Substitutions in a minibinder against a Bacillaceae histone-like protein

The target is a histone-like protein from Bacillaceae.

Target sequence: MSEEETEFRPETTESEVDDNEELRLTRKATMTRFIKSFSKNENTRITSEAKEVLMGQLEQLTIILFRRAEELSREAQRLTIYPDDLEKAYEELMKPHVFIEEMVDKLDAQKLELREIARKSVLRHMED

Starting minibinder: NDLPFSDEEIKEVFKEFPKEYLESNLEGHIASTEEIMEENGLGEDSPIGNILSILKRLYRIFTQ

Predicted complex (target, then binder):
Amino acid sequence: MSEEETEFRPETTESEVDDNEELRLTRKATMTRFIKSFSKNENTRITSEAKEVLMGQLEQLTIILFRRAEELSREAQRLTIYPDDLEKAYEELMKPHVFIEEMVDKLDAQKLELREIARKSVLRHMED
Amino acid sequence: NDLPFSDEEIKEVFKEFPKEYLESNLEGHIASTEEIMEENGLGEDSPIGNILSILKRLYRIFTQ
């Protein structure tokens, strides 16, 4: 016979305050140990303010990806987020960057081609 | 922050591209980027806001 006592917790369903305002992605100490394990220089230091900046950046990216993945799951009439939903969310976030990079690559390639034509013309002339 | 190419350079390199393709893709990317910014409270001075600025510049170049 399972005994599920009514465990008292503050009634969060009536919250006028965002109970998640103190919720963080991870502990700073945990994040710090993780990133330091990949440091190439054991003397590298990170300030408390820089740790907070990094944590905020990771939290923002996580929220952006989660919200989009949740929308994708709902569009598929599911309540469960699958790996593909997150992969698509990431792809969608990066699409504008990729598009701009492709345009820049084309612009750079055109400039390089014009310089080679000019260089070959000069060299051909000098070989006379 | 901005592309290191003039409006004229951009226009010339892409003048043979299907205009409908460029306009449609840019409209879509602008809309999706604005949606991300609005949903997440991101300002124009954010990295994503910089991308939006570039997209809007490109859109103006190809639709003027």

All structures and binding changes described here are computed predictions, not experimental observations.

Can the Ser32Met/Asn40Trp variant out-bind the starting design? No, it is predicted to fall far short. In the binder's second helix, Ser32 grazes target Pro96, while Asn40 rests against target Ile64 and hydrogen-bonds to Arg67. The variant cannot be placed reliably on the target. Both side chains grow, so crowding is plausible, but neither can be singled out.

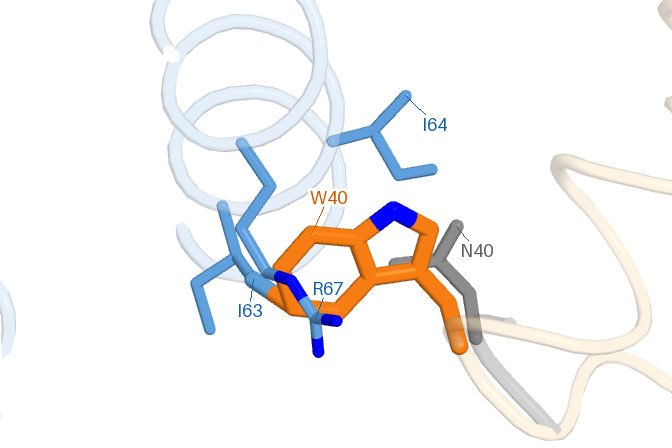
Asn40Trp near target Ile63, Ile64 and Arg67, with the old side chain gray, the new one orange and target residues blue. These views use one predicted model apiece and draw its polar contacts as dashes; the description keeps to bonds found in a majority of the models.

How should Pro47Phe rank against the running best, still the starting design? About level in predicted binding. Position 47, in the binder's third helix, makes no lasting target contact with either side chain, so the ring seems to have nothing to grip. The substitution is not kept.

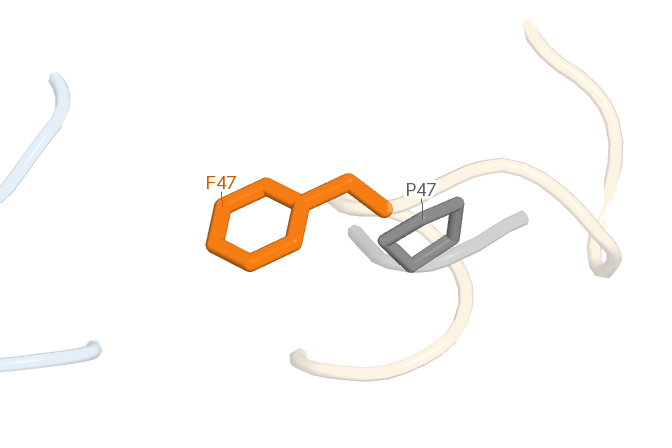
Pro47Phe, with no target residue close enough to draw.

Is Leu26Asp a stronger or weaker binder than the running best? Much weaker, by prediction. Leu26, in the binder's second helix, lies against target Phe99, and with aspartate the model finds no dependable binding arrangement. A short, charged side chain is probably a poor replacement for leucine's fit against that nonpolar ring.

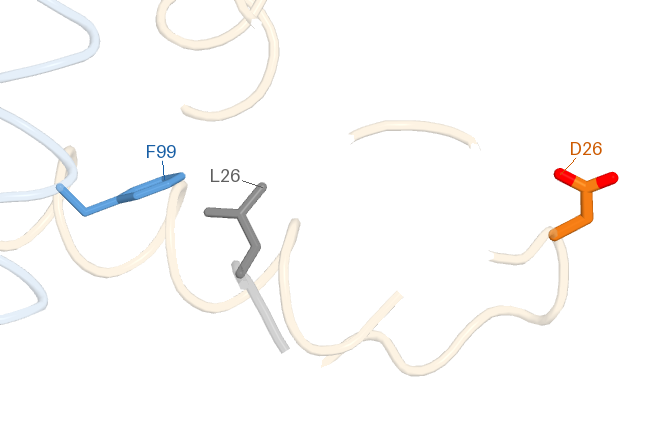
Leu26Asp beside target Phe99, with the variant laid onto the earlier pose.

Can Asn40His/Ile51Asp be regarded as beneficial for engaging the target? Yes, it is predicted to be beneficial. Binder His40 gives up asparagine's hydrogen bond to target Arg67 but lies against Ile63, Ile64 and Arg67. In the third helix, Asp51 keeps isoleucine's contacts with target His97 and Ile100 and adds a hydrogen bond to His97. The broader contact and the new bond may outweigh the losses, which include a backbone hydrogen bond from binder Glu39 to Arg67. The credit cannot be divided, and both substitutions enter the running best.

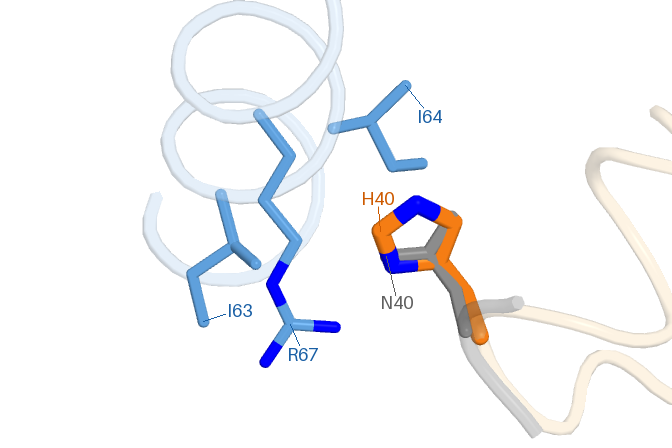
Asn40His beside target Ile63, Ile64 and Arg67.

Does Leu26Tyr/Ser32Leu damage binding to the target? It does; predicted binding suffers badly. Binder Leu26 meets target Phe99 and Ser32 skims Pro96, but the variant has no trustworthy placement. Tyrosine may be too bulky for leucine's space, though position 32 has also now been enlarged in two unsuccessful pairs.

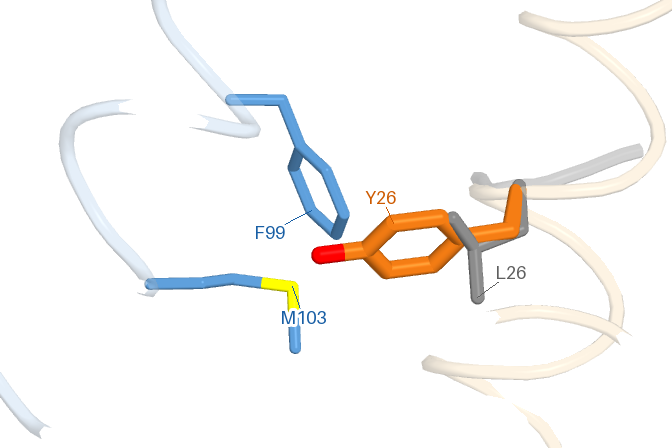
Leu26Tyr near target Phe99 and Met103, with the variant laid onto the earlier pose.

Would Phe17Leu/Leu58Arg hurt how this binder sticks to the target? Yes, it is predicted to hurt greatly. Phe17, in a binder loop, leans on target Lys106, and Leu58, in the third helix, touches Met103. The modelled complex becomes uncertain. Placing arginine's charge beside nonpolar methionine could be costly, as could losing the ring at 17.

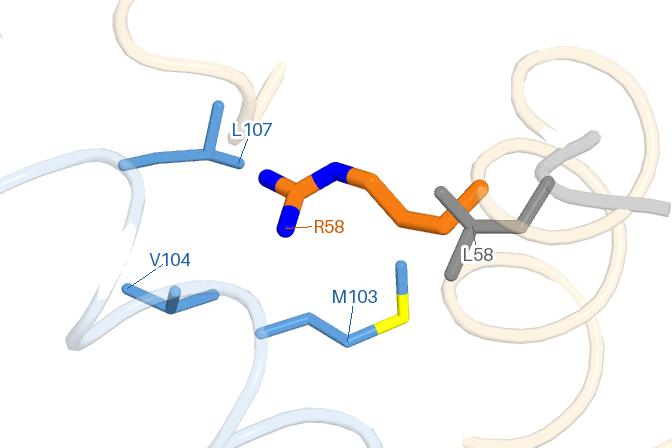
Leu58Arg near target Met103, Val104 and Leu107, with the variant laid onto the earlier pose.

Can Leu55Phe out-bind the running best? No, its predicted binding falls far short. Leu55, in the binder's third helix, sits against target Ile100, and phenylalanine leaves no reliable docking. Since both side chains are hydrophobic, the likely difficulty is shape: a broad, rigid ring may not fit where leucine does.

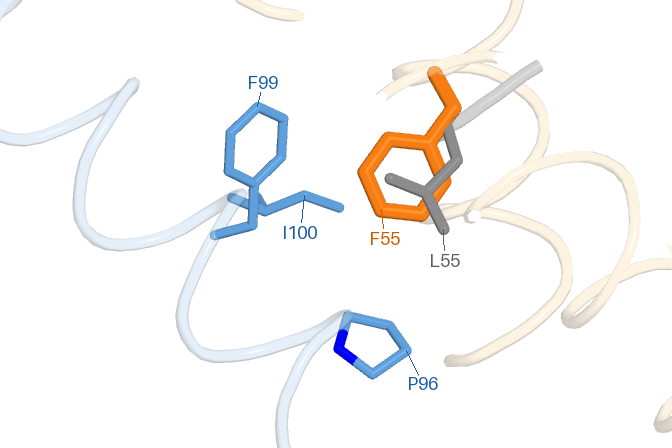
Leu55Phe near target Pro96, Phe99 and Ile100.

How should Phe5Leu/Leu22Tyr rank against the running best? Far below it in predicted binding. Phe5, in the binder's opening loop, covers target Leu107 and Lys111, while Leu22, in the second helix, only brushes Phe99. The model cannot settle the variant on the target. Reduced coverage at 5 or extra bulk at 22 could be responsible.

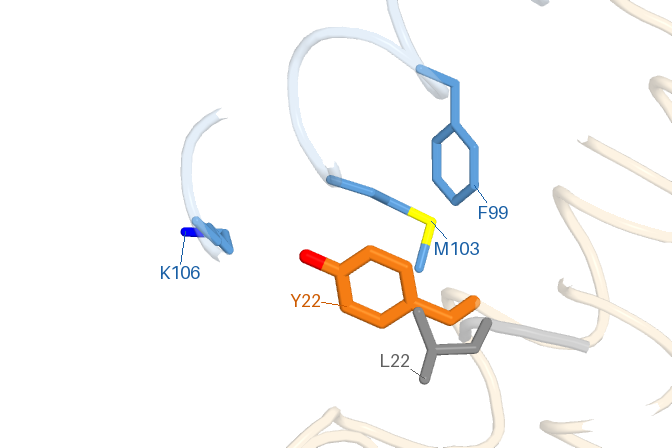
Leu22Tyr near target Phe99, Met103 and Lys106, with the variant laid onto the earlier pose.

Is Phe14Gln/Leu58Phe a stronger or weaker binder than the running best? It is predicted to be much weaker. Phe14, in the binder's first helix, spans target Met103, Lys106 and Leu107, whereas Gln14 holds no steady contact. Binder Phe58 reaches target Ile100 as well as Met103, and Leu22 gains Met103, but Ile10 loses Leu107. The added contacts apparently cannot replace the nonpolar ring at 14, although Phe58 may carry its own cost.

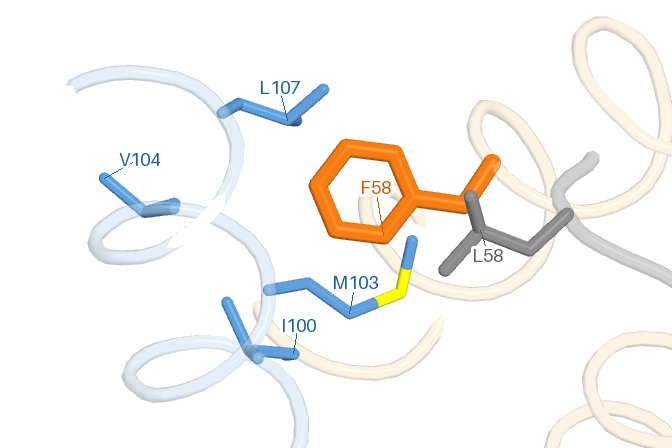
Leu58Phe near target Ile100, Met103, Val104 and Leu107.

Can Leu26Gly/Asp51Thr be regarded as beneficial? No, it is computed to be highly detrimental, and the variant's position on the target is uncertain. Glycine removes the binder side chain that meets target Phe99 and tends to loosen helices. Threonine replaces the carboxylate that hydrogen-bonds to target His97. Either change might matter, though every replacement of Leu26 so far has fared poorly.

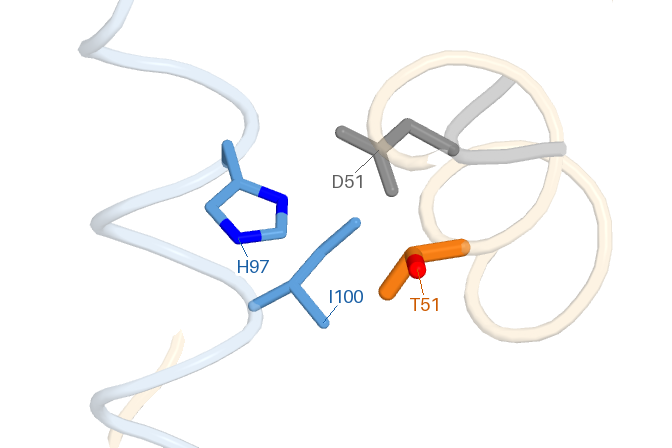
Asp51Thr near target His97 and Ile100, with the variant laid onto the earlier pose.

Does Glu12Arg/Ile54Gly damage binding? It does, severely, according to the prediction. Glu12, in the binder's first helix, has no persistent target contact, while Ile54, in the third, rests on target Ile100. No credible complex emerges. Losing a hydrophobic side chain to a helix-weakening glycine is the readier explanation, but the charge reversal is not tested alone.

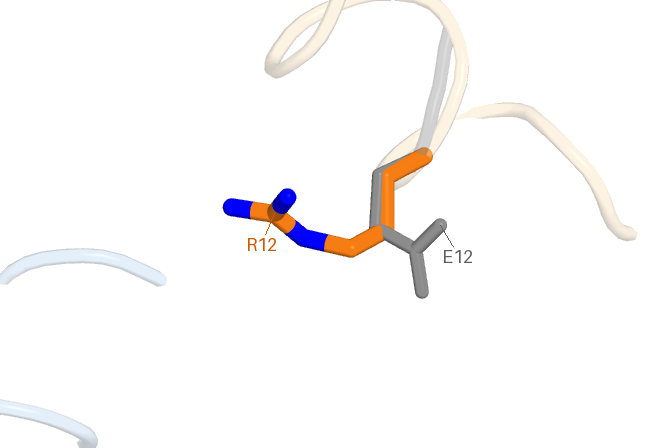
Glu12Arg, with the variant laid onto the earlier pose and no target residue close enough to draw.

Would Leu55Glu hurt the binder's hold on the target? Yes, it is predicted to hurt a great deal. A charge replaces the leucine that meets target Ile100, and the model loses any clear binding arrangement. Together with the phenylalanine result, this suggests that binder position 55 needs both nonpolar character and roughly leucine's shape.

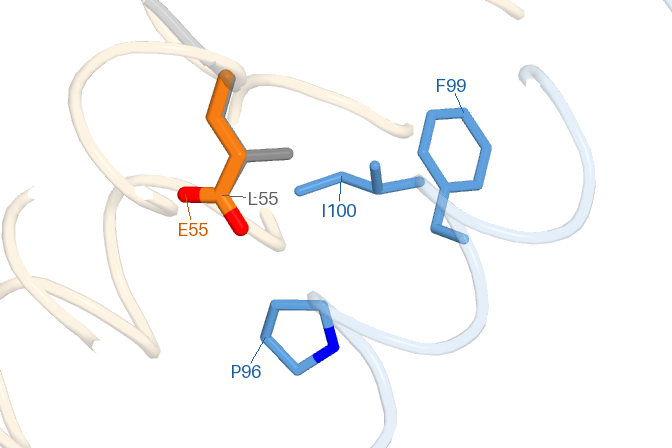
Leu55Glu near target Pro96, Phe99 and Ile100, with the variant laid onto the earlier pose.

Can Phe14Asp/His40Leu out-bind the running best? No, it falls far short in the prediction and cannot be placed with confidence. Both ends of the interface change: binder Phe14 covers target Met103, Lys106 and Leu107, and His40 covers Ile63, Ile64 and Arg67. Aspartate on the first, largely nonpolar patch could explain the loss, so little can be concluded about leucine at 40.

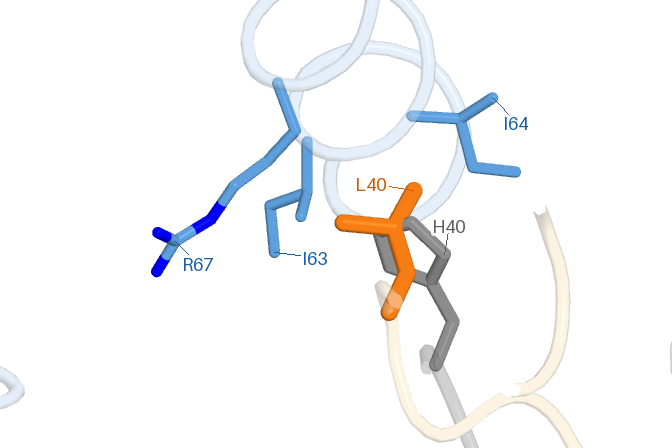
His40Leu near target Ile63, Ile64 and Arg67.

How should Phe17Tyr rank against the running best? Above it in predicted binding. This binder loop residue lies against target Lys106 before and after, so the contacts do not explain the gain. Tyrosine keeps a ring that can lie along lysine's carbon chain, and its hydroxyl may suit the polar surroundings. Tyr17 is carried forward.

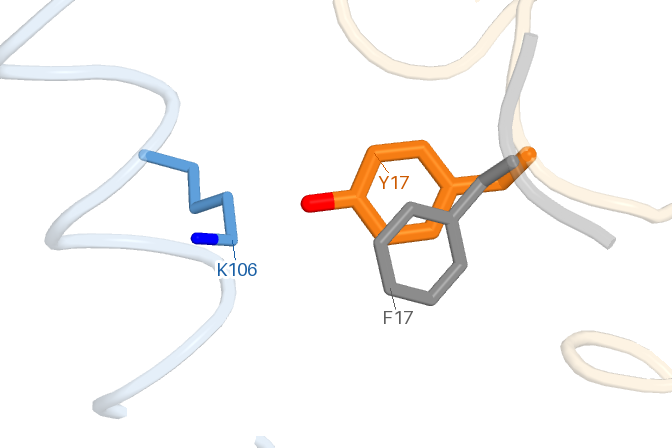
Phe17Tyr beside target Lys106.

Is Glu16Gln/Thr33Tyr a stronger or weaker binder than the running best? Stronger, the model predicts. In the binder's second helix, Thr33 only grazes target Pro96, whereas Tyr33 lies against Leu93 and Pro96 and hydrogen-bonds to the Leu93 backbone. In the first helix, Gln16 lightly touches target Lys106 and Gln110, where glutamate had no steady contact. Binder Glu9 gains a backbone hydrogen bond to Gln110, Glu12 also meets Gln110, and Tyr17 reaches Met103. Meanwhile binder Phe14 loses Lys106 and Leu107, and Phe62 loses Met103. Tyr33's combination of ring contact and hydrogen bond is a plausible source of the gain, but it is not isolated. Both substitutions join the running best.

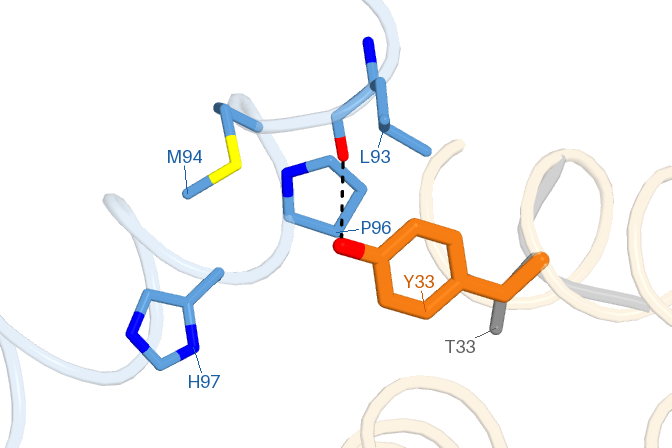
Thr33Tyr near target Leu93, Met94, Pro96 and His97.

Can Phe5Leu/Asn25Gln be regarded as beneficial? No, it is predicted to be strongly detrimental. Binder position 5 still touches target Leu107, and position 25, in the second helix, still touches Phe99. Binder Pro4 gains Leu107 and Phe14 regains Lys106 and Leu107, but Glu9 and Glu12 lose Gln110 and Tyr17 loses Met103. The first helix may be sitting less favorably. Leu5 has now appeared in two poor variants, though never alone.

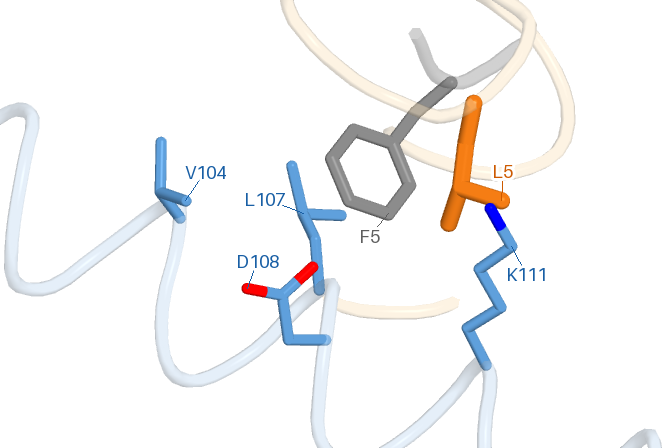
Phe5Leu near target Val104, Leu107, Asp108 and Lys111.

Does Gln16Phe/Ile54Phe damage binding? It does; modelled binding drops sharply. Binder Phe16 presses on target Lys106, which glutamine only brushed, and Phe54 keeps the contact with Ile100. Binder Pro4 gains a backbone hydrogen bond to Lys111 and Tyr21 reaches Phe99, but Tyr17 loses Lys106, and Glu9 and Glu12 lose Gln110. The larger rings seem to disturb useful contacts in making others.

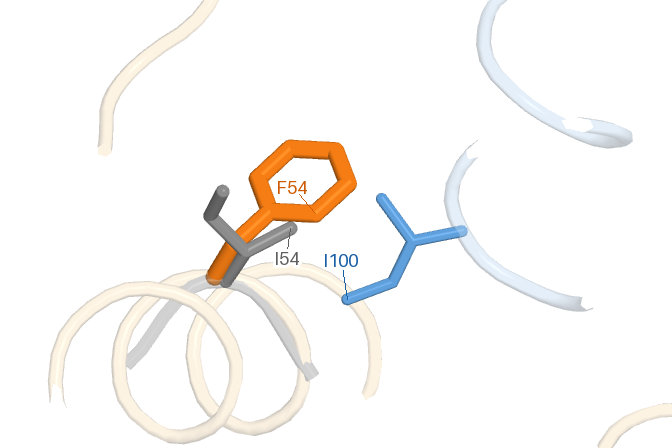
Ile54Phe beside target Ile100.

Would Phe14His hurt how the binder sticks? Yes, a large loss is predicted. In the running best, binder Phe14 touches only target Met103, yet histidine leaves the complex poorly defined. A smaller, more polar ring is apparently insufficient, perhaps because phenylalanine also supports the binder's own core.

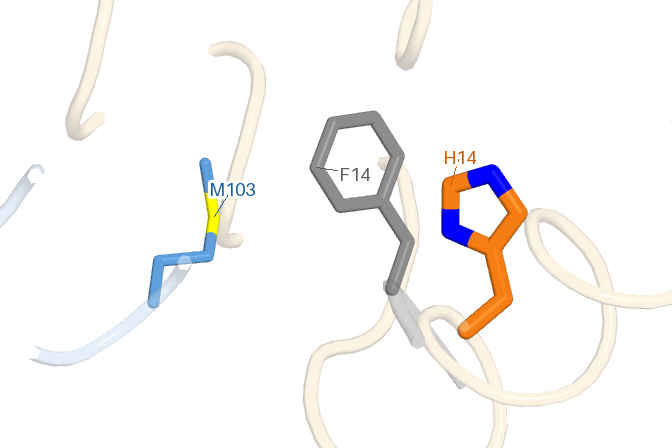
Phe14His beside target Met103.

Can Pro4Phe/Phe14Tyr out-bind the running best? No, it is predicted to fall far short. Pro4, in the binder's opening loop, skims target Lys111, and Phe14 meets Met103, but neither replacement keeps a steady contact. The binder shifts, with Glu9 and Glu12 losing Gln110 and Tyr17 losing Met103. Even a hydroxyl may be too polar for position 14, although removing the proline could contribute.

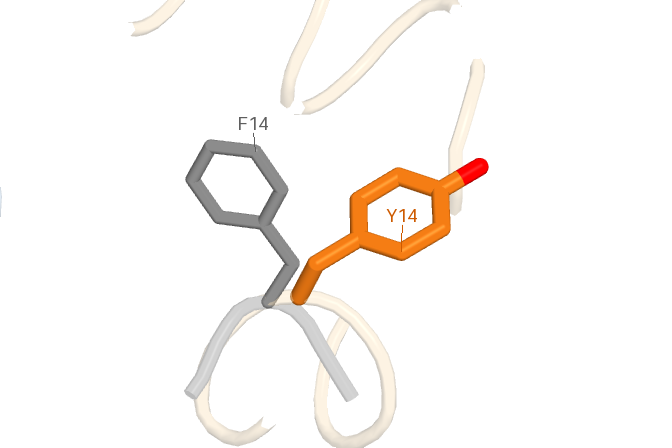
Phe14Tyr, with the old binder laid onto the new pose and no target residue close enough to draw.

The best design overall carries Glu16Gln/Phe17Tyr/Thr33Tyr/Asn40His/Ile51Asp. It is predicted to bind far better than the starting design, with a confidently modelled interface.

Final sequence: NDLPFSDEEIKEVFKQYPKEYLESNLEGHIASYEEIMEEHGLGEDSPIGNDLSILKRLYRIFTQ

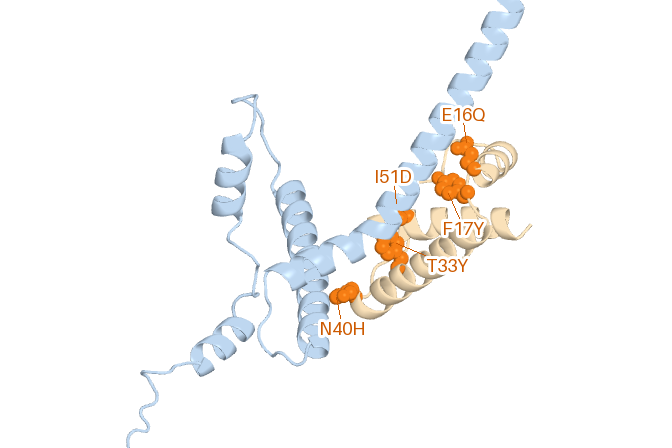
The final complex, with the target pale blue, the binder pale orange and side chains that differ from the start as orange spheres.

The predictions favor a closely fitted hydrophobic center over target Phe99, Ile100, Met103 and Leu107. On the binder, that means keeping Phe14, Leu26 and Leu55, where single substitutions are each very costly. Paired substitutions give weaker support for keeping Phe5, Ile54 and the nearby Leu58. Binder Ile10, Val13, Asn25 and His29 also line this surface, though their individual roles are untested.

Around that center, the predictions favor side chains that combine surface contact with polar character: binder Tyr17 against target Met103 and Lys106, Tyr33 at Leu93 and Pro96, His40 across Ile63, Ile64 and Arg67, and Asp51 hydrogen-bonded to His97. Only Tyr17 shows its benefit alone. The best model also has binder Glu9 and Glu12 engaging target Gln110, and Glu39 forming a salt bridge with Arg67. The changes to avoid, on these predictions, are charge, added polarity or glycine in the hydrophobic center, and large rings in place of its leucines and isoleucines.